Q: The target is D-threitol dehydrogenase from Bacillaceae.

Target sequence: MGFQGYDKNFNITEKVAVVTGGASGIGKAIAELYIEKGAKVAIFDQKDGVTEIAQEWSMKDSIGVPCDITSNESMDQAIQKVREHFGKIDILVNCAGIALLDDAENISDEYWQKTMEVNLTGSFKMCQKVGHLMIEQGTGGNIINLASQAALMALDDHVAYAASKAAILGMTKVLAYEWAQFDIKVNTISPTVILTELGKKAWAGEKGEQAKKEIPLGRFGYPEEVAAIALFLASDATNLITGENIVMDGGNTIK

Starting minibinder: MRRLSPDEPFLDLLPDEDRAFLLEVIAQGAAQVVDAEDYLLIDLGDGVMLVVDKDVGDDEELDIIFAPMGFLYAKKRPRRRR

Here is the predicted structure of the unmutated complex.
């Protein structure tokens, strides 16, 4: 298919998006922006109240589905609910994740295994299940995986997290390569520290100021900034971008 | 999931400023806890997750550190001595 232009306001009208980890933080901000831009959105999350959170945005155009991305059965059931409600999936955003930290020599098998299970295997399985559906639909798609600056630079205590997020970069390249024939684009976003309003209050003191000094632009990011990138990658403006890692870290990884 | 209590033992292992912050969040009423084998995972709301180390020894305390993805981490560390 050739280039057919794009909506200059980046509306994604009538696209159906699944956002894992969508009940809070980055995932919630992405879901909210997607609704604002005309999408139909399903958020998958283990958080109590996920259904009610989505209903607050739109009773018709958003749903919240309890989902454990470490369980094939849970993911299959959640995807089926989206298919029943909206009839398709055009966009997948993998935001669900966990950070379990320890010194490399002391990290437990539980921390390591859980990190890989949630961040890497869970993301891959969601990609596989939704990608299979997108192929069946024959209408292309966009998949956006949240990685991290930790995939690109060393951070103390992050060995499992960094390994899982670096692996997502490799996984994304292969999925992008193999699925290009189906017009499915697969990309990552790699942010630095992203703080919500509560997070800003928690770290308004000296620790937060010291951490910001490490970042060349001198500040943390906000969920809305990640959402803007996720919208751009889901839009028709970026259909030639695939297999790419968009780093939004204030310059931290290139200093 | 269970609700986070102001009586949680780990709160006494934190510096006073961090403890006071968490008590205010608990008073807001919605914090939820998943109790795993080696850690507590606590949803503090507004996209902030707190991971708390378990099995803190007598010569250890908890320190709050930044973690990725909106996480905070109450990580055990050796107590400071002179």
């Amino acid at each position: 298919m050739g280039f057919q232009g794009y909506d200059k306001n980046f509306n994604i009208t009538e696209k159906v998006a699944v956002v894992t980890g969508g009940a809070s933080g980055i995932g919630k901000a992405i879901a909210e922006l997607y609704i604002e831009k005309g999408a139909k959105v399903a958020i998958f999350d283990q958080k109590d109240g996920v259904t009610e959170i989505a209903q607050e945005w739109s009773m018709k155009d958003s749903i919240g589905v309890p989902c454990d991305i470490t369980s094939n059965e849970s993911m299959d059931q959640a995807i089926q609910k989206v298919r029943e409600h909206f009839g398709k999936i055009d966009i997948l955003v993998n935001c669900a994740g966990i950070a379990l930290l320890d010194d490399a020599e002391n990290i437990s098998d539980e921390y390591w295994q859980k990190t890989m299970e949630v961040n890497l295997t869970g993301s891959f399985k969601m990609c596989q299940k939704v990608g299979h559906l997108m192929i069946e639909q024959g209408t292309g798609g966009n998949i956006i995986n949240l990685a991290s600056q930790a995939a690109l630079m060393a951070l103390d205590d992050h060995v499992a997290y960094a390994a899982s997020k670096a692996a997502i970069l490799g996984m994304t390249k292969v999925l992008a390569y193999e699925w290009a024939q189906f017009d499915i684009k697969v990309n990552t976003i790699s942010p630095t520290v992203i703080l919500t309003e509560l997070g800003k209050k928690a770290w308004a003191g000296e620790k937060g100021e010291q951490a910001k000094k490490e970042i060349p632009l001198g500040r943390f990011g906000y969920p809305e900034e990640v959402a803007a990138i996720a919208l751009f990658l889901a839009s028709d403006a970026t259909n030639l971008i695939t297999g790419e890692n968009i780093v939004m870290d204030g310059g931290n990884t290139i200093k | 999931m269970r609700r986070l209590s102001p009586d949680e033992p780990f709160l006494d292992l934190l510096p006073d400023e961090d403890r006071a912050f968490l008590l205010e969040v608990i008073a807001q009423g919605a914090a939820q806890v998943v109790d795993a084998e080696d850690y507590l995972l606590i949803d503090l709301g507004d996209g902030v997750m707190l991971v708390v180390d378990k099995d803190v020894g007598d010569d250890e305390e908890l320190d709050i550190i930044f973690a990725p993805m909106g996480f905070l981490y109450a990580k055990k560390r050796p107590r400071r001595r002179r």

A: All structures and binding outcomes here are computed, not measured.

Q: Binder Met49, on strand 3, has no consistent target contact. Which direction does binding move with M49Q?

A: Nowhere; predicted binding stays about flat, and the starting sequence remains the working design. Gln49 hydrogen-bonds to the backbone of target Ala99, but contacts shift elsewhere, perhaps offsetting that bond.

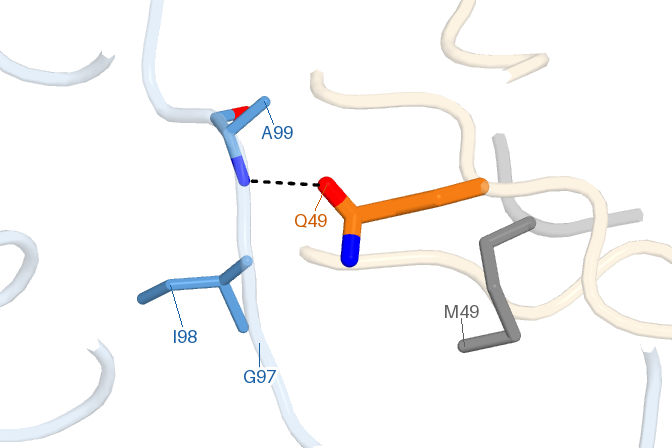
M49Q near target Gly97, Ile98 and Ala99, with the old side chain gray, the new one orange and target residues blue. Each close-up shows one of several predicted models, with close polar atoms joined by dashes; the text counts only contacts that most of the models share.

Q: Binder Glu37 lies against target Glu110, and binder Asp43 salt-bridges target Lys47. Does E37H/D43Q reduce affinity?

A: Yes, predicted affinity falls, and the mutant cannot be placed reliably. Losing the salt bridge may outweigh any relief from repulsion between the glutamates.

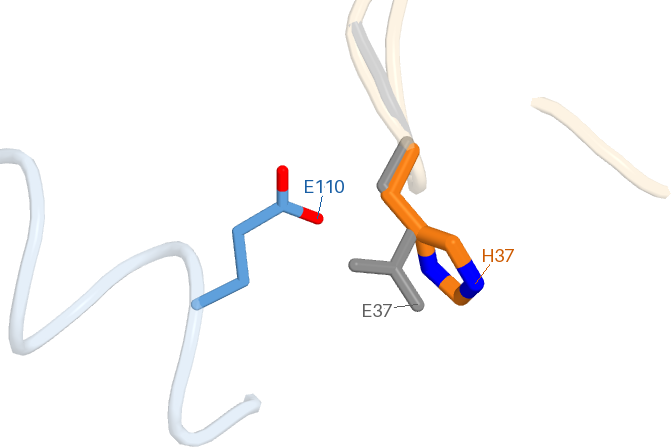
E37H beside target Glu110.

Q: Binder Leu72, on strand 5, rests against target Trp203. What does L72T do to affinity?

A: It lowers predicted affinity. The binding geometry is uncertain, but small, polar threonine probably covers the aromatic ring less well.

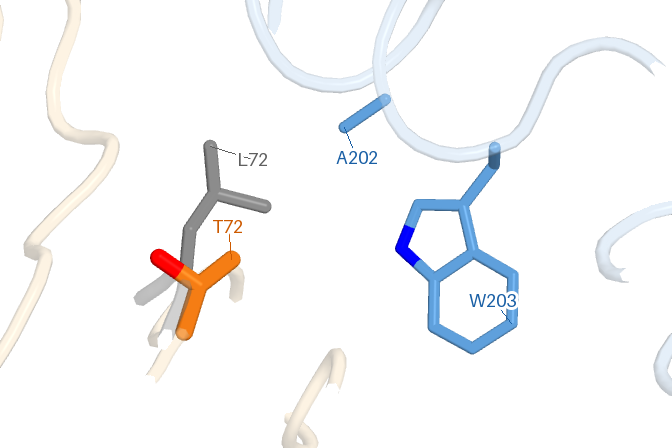
L72T near target Ala202 and Trp203.

Q: Binder Ile64 hydrogen-bonds through its backbone to target Lys207, while binder Phe71 meets target Ile98 and Ala99. Which way does binding move with I64K/F71Y?

A: Downward, in the prediction, with no dependable structure. Lysine might repel target Lys207, or the added hydroxyl might suit a nonpolar patch poorly.

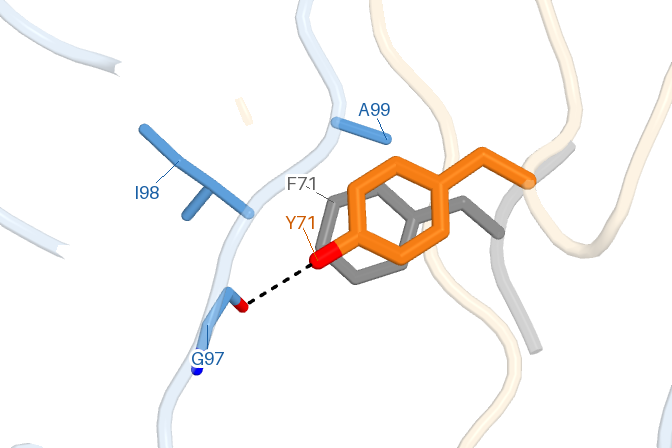
F71Y near target Gly97, Ile98 and Ala99.

Q: On strand 2, binder Tyr39 contacts target Leu100, Glu110 and Tyr111, and binder Leu44 grazes target Leu198. Does Y39S/L44P reduce affinity?

A: Yes, predicted affinity drops sharply, and the new contacts are unresolved. Serine removes an aromatic ring and proline may disrupt the strand; either could be responsible.

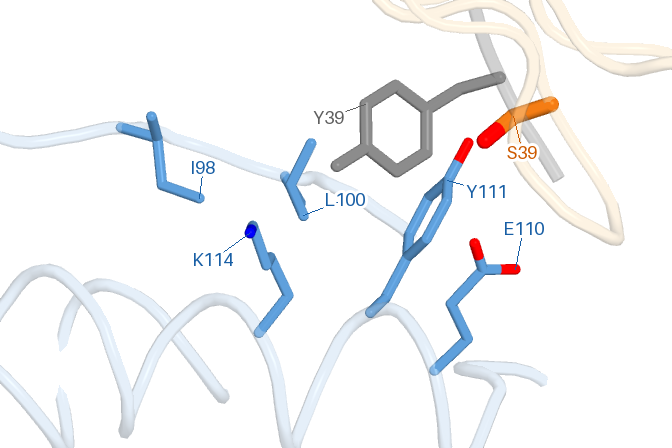
Y39S with target Ile98, Leu100, Glu110, Tyr111 and Lys114.

Q: Binder Gly70, in a loop, brushes target Ile194. What does changing it along with that same tyrosine, in Y39I/G70L, do to affinity?

A: It lowers modelled affinity, leaving the binder's placement unclear. Isoleucine may lack tyrosine's reach, or the loop may need glycine's flexibility.

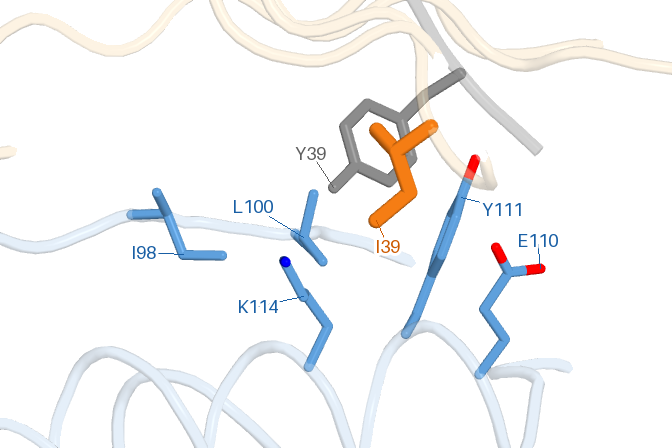
Y39I with target Ile98, Leu100, Glu110, Tyr111 and Lys114.

Q: Binder Ala67, on strand 4, lightly touches target Ala99 and Leu101. Where does binding go with A67R?

A: Downward, as computed. No reliable complex emerges, but a long, charged side chain may crowd these nonpolar neighbors.

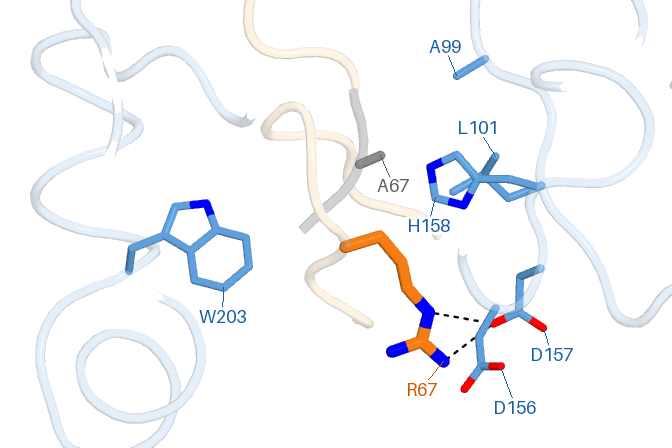
A67R among target Ala99, Leu101, Asp157, His158 and Trp203.

Q: Binder Phe66, on strand 4, leans on target Trp203, while binder Met49 lacks a steady partner. Does M49Q/F66P reduce affinity?

A: No, it raises predicted affinity greatly, and this mutant becomes the working design. Pro66 fits against target Trp203 and Lys207, while Gln49 skims target Gly97 and Ile98. Binder Pro68 and Met69 gain contacts with target Val193 and Ser148, respectively. Since M49Q alone is neutral, F66P appears decisive, possibly with help from Gln49. Proline's rigid ring may hold this stretch in a better-fitting shape.

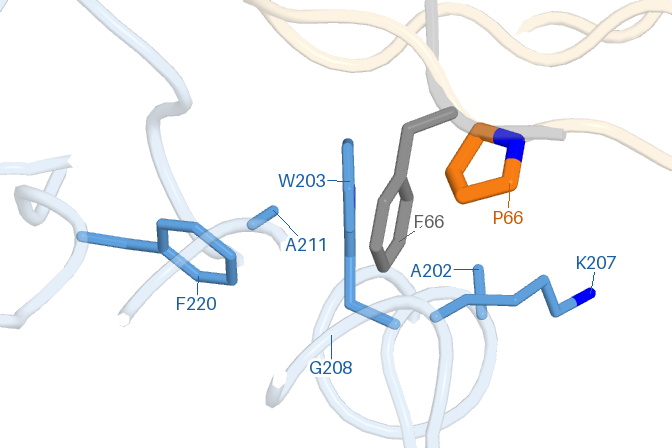
F66P near target Ala202, Trp203 and Lys207.

Q: Binder Gln49 now makes those light contacts, and binder Tyr73 touches target Leu101 and hydrogen-bonds to target Asp157. What does Q49N/Y73F do to affinity?

A: It lowers predicted affinity steeply. Phe73 retains target Leu101 but loses the hydrogen bond, and Asn49 has no stable contact. The missing hydroxyl, the shorter amide or both may matter.

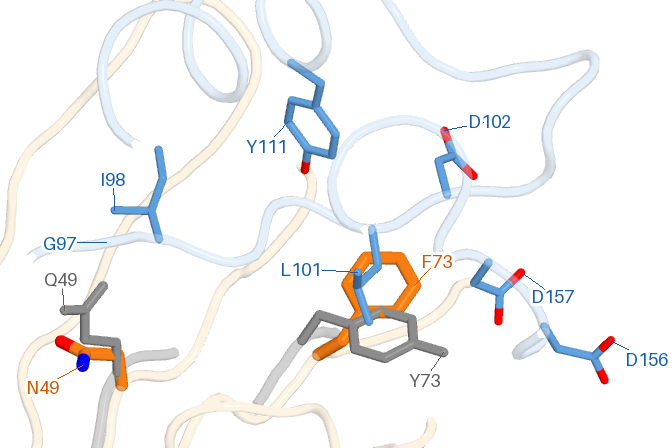
Q49N/Y73F with target Gly97, Ile98, Leu101 and Asp157.

Q: Binder Tyr39 still meets target Leu100, Glu110 and Tyr111, and binder Pro68 sits against target Leu155 and Val193. Which direction does binding move with Y39I/P68N?

A: Downward, by prediction. Asn68 hydrogen-bonds to target Ser148, Gln149 and the Val193 backbone, but Ile39 keeps only target Tyr111. The new bonds may not repay the lost packing and rigidity.

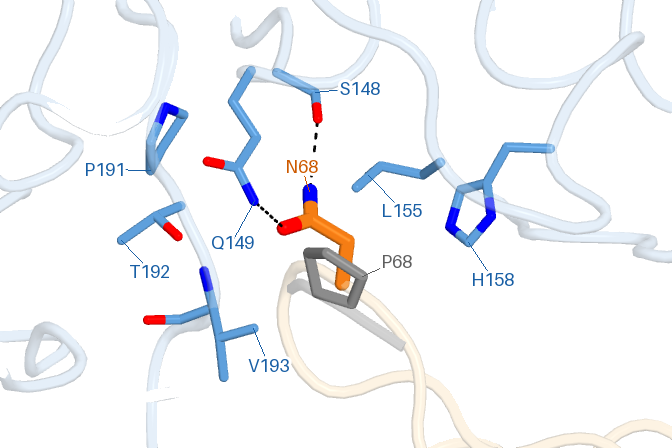
P68N among target Ser148, Gln149, Leu155 and Val193.

Q: Binder Ile64 has no lasting target contact in the working design. Does I64T reduce affinity?

A: Yes, computed affinity falls greatly, and no trustworthy arrangement emerges. Contacts do not explain this; isoleucine may support the binder's own fold.

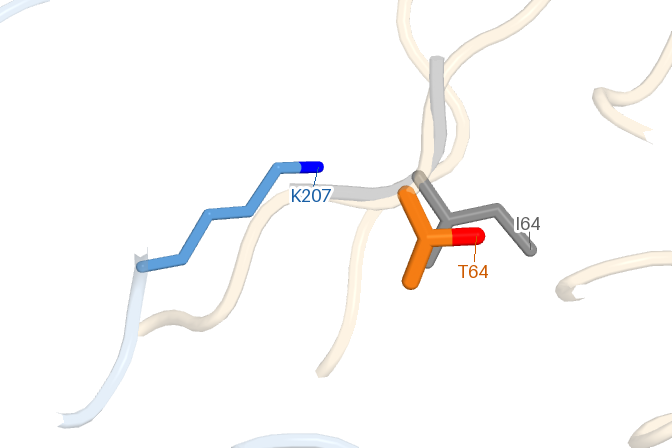
I64T with target Lys207.

Q: Binder Asp43 pairs with target Lys47, and binder Asp46 hydrogen-bonds from its loop to target Thr196 and the backbone of Glu197 and Leu198. What does D43E/D46Y do to affinity?

A: It lowers expected affinity sharply. Glu43 loses the salt bridge. Tyr46 lies against target Glu197 and Leu198, but of the hydrogen bonds only its backbone bond to target Thr196 survives. Aspartate's short reach may suit either site, or both.

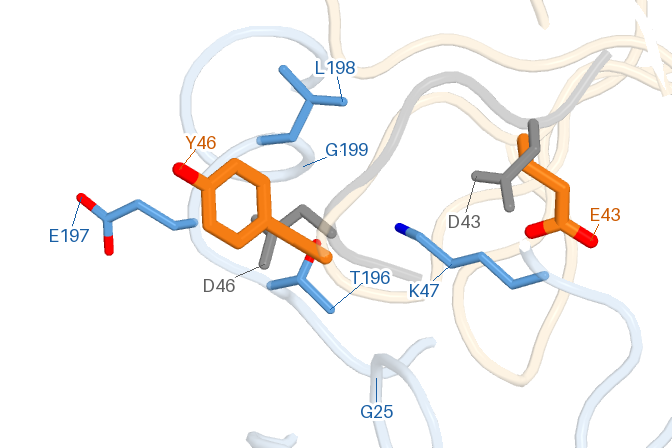
D43E/D46Y with target Lys47, Thr196, Glu197 and Leu198.

Q: Binder Val51, on strand 3, touches target Leu100. Which way does binding move with V51S?

A: Upward, in the prediction, so V51S joins the working design. Ser51 hydrogen-bonds to the backbone of target Ala99. Binder Leu41 and Gln49 settle against target Ile98, and binder Val25 reaches target Leu198. A small hydroxyl side chain probably satisfies the target backbone while allowing a closer fit.

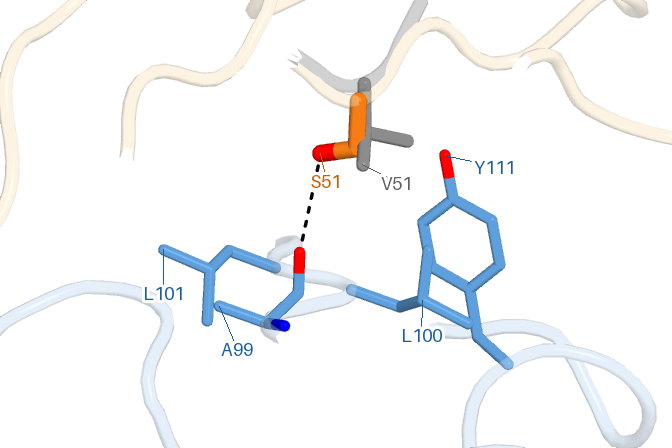
V51S near target Ala99, Leu100, Leu101 and Tyr111.

Q: Binder Gln32 hydrogen-bonds to the backbone of target Asp48, and binder Asp38 lies against the like-charged target Glu110. Does Q32M/D38G reduce affinity?

A: Yes, by a large predicted margin. Both new residues only graze those partners, and binder Gln49 loses a bond to the backbone of target Ala99. Lost hydrogen bonds or a looser loop may outweigh the reduced repulsion.

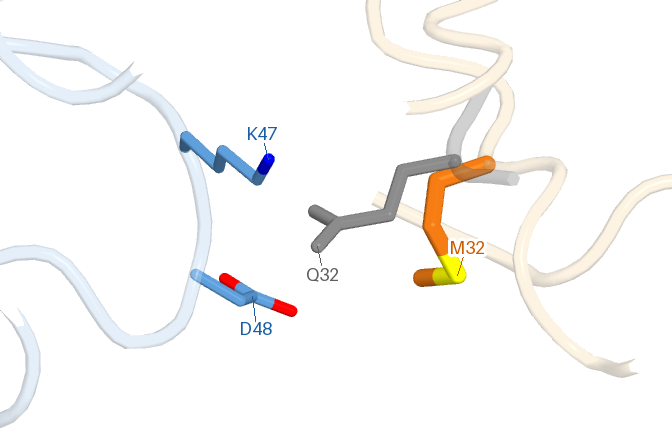
Q32M beside target Lys47 and Asp48.

Q: On helix 2, binder Phe21 rests on target Leu198 and Lys201, and binder Glu24 just reaches that lysine. What does F21S/E24N do to affinity?

A: It lowers modelled affinity. Neither new residue holds a target contact, and binder Val25 loses target Leu198. The helix may need the ring's bulk, the negative charge or both.

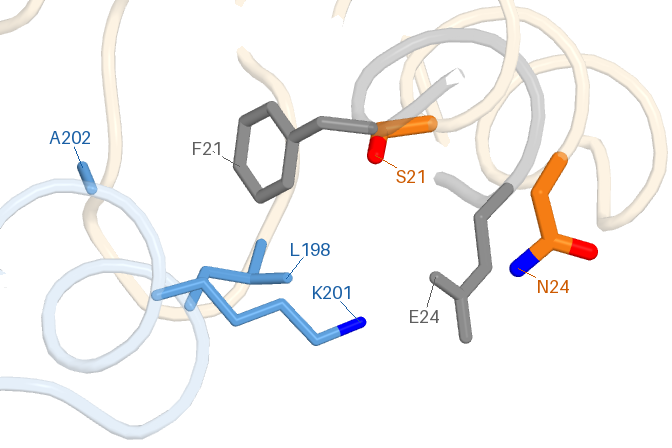
F21S/E24N with target Leu198, Lys201 and Ala202.

Q: Binder Tyr39 now contacts target Leu100 and Tyr111, while binder Ala67 brushes target Leu101, His158 and Trp203. Where does binding go with Y39F/A67R?

A: Far downward, as predicted. Phe39 adds contacts with target Glu110 and Lys114, and Arg67 salt-bridges target Asp157, yet binder Gln49 and Ser51 lose their bonds to the target Ala99 backbone. Arginine may displace strand 3, consistent with its earlier result alone, though Y39F could contribute.

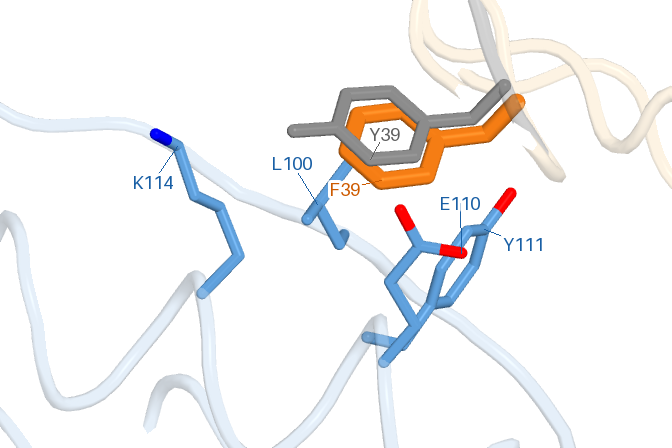
Y39F with target Leu100, Glu110, Tyr111 and Lys114.

Q: Which design ranks highest overall?

A: The mutant carrying M49Q/V51S/F66P, predicted to bind far better than the start.

Final sequence: MRRLSPDEPFLDLLPDEDRAFLLEVIAQGAAQVVDAEDYLLIDLGDGVQLSVDKDVGDDEELDIIPAPMGFLYAKKRPRRRR

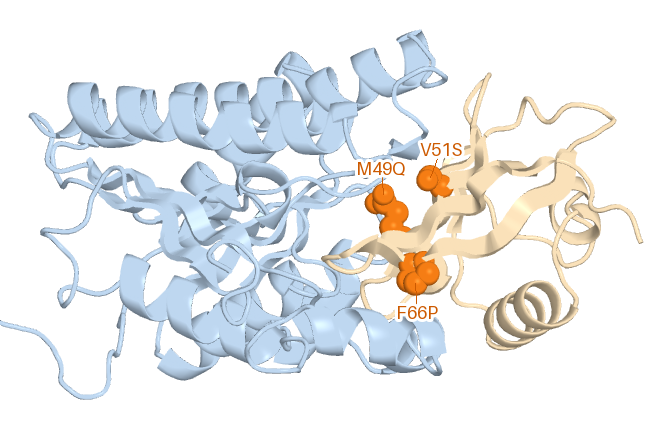
The final complex, with the target pale blue, the binder pale orange and the M49Q/V51S/F66P side chains as orange spheres.

Q: What does this target want from a binder?

A: The predictions most clearly favor proline at binder position 66, against target Trp203 and Lys207, and a small hydrogen-bonding residue at 51, which joins binder Gln49 along the target backbone around Ala99. Single changes also support keeping the binder's hydrophobic Ile64 and Leu72 and its small Ala67.

Less certainly, because the evidence comes from paired changes, they favor aromatic rings at binder positions 21, 39 and 71, tyrosine at 73 facing target Asp157, and proline at 68. They likewise favor binder Gln32, Asp43 and Asp46 as polar partners for target Asp48, Lys47 and Thr196, respectively.

The predictions argue against arginine at binder position 67, threonine at 64 or 72, and giving up existing packing or backbone hydrogen bonds for new polar contacts elsewhere.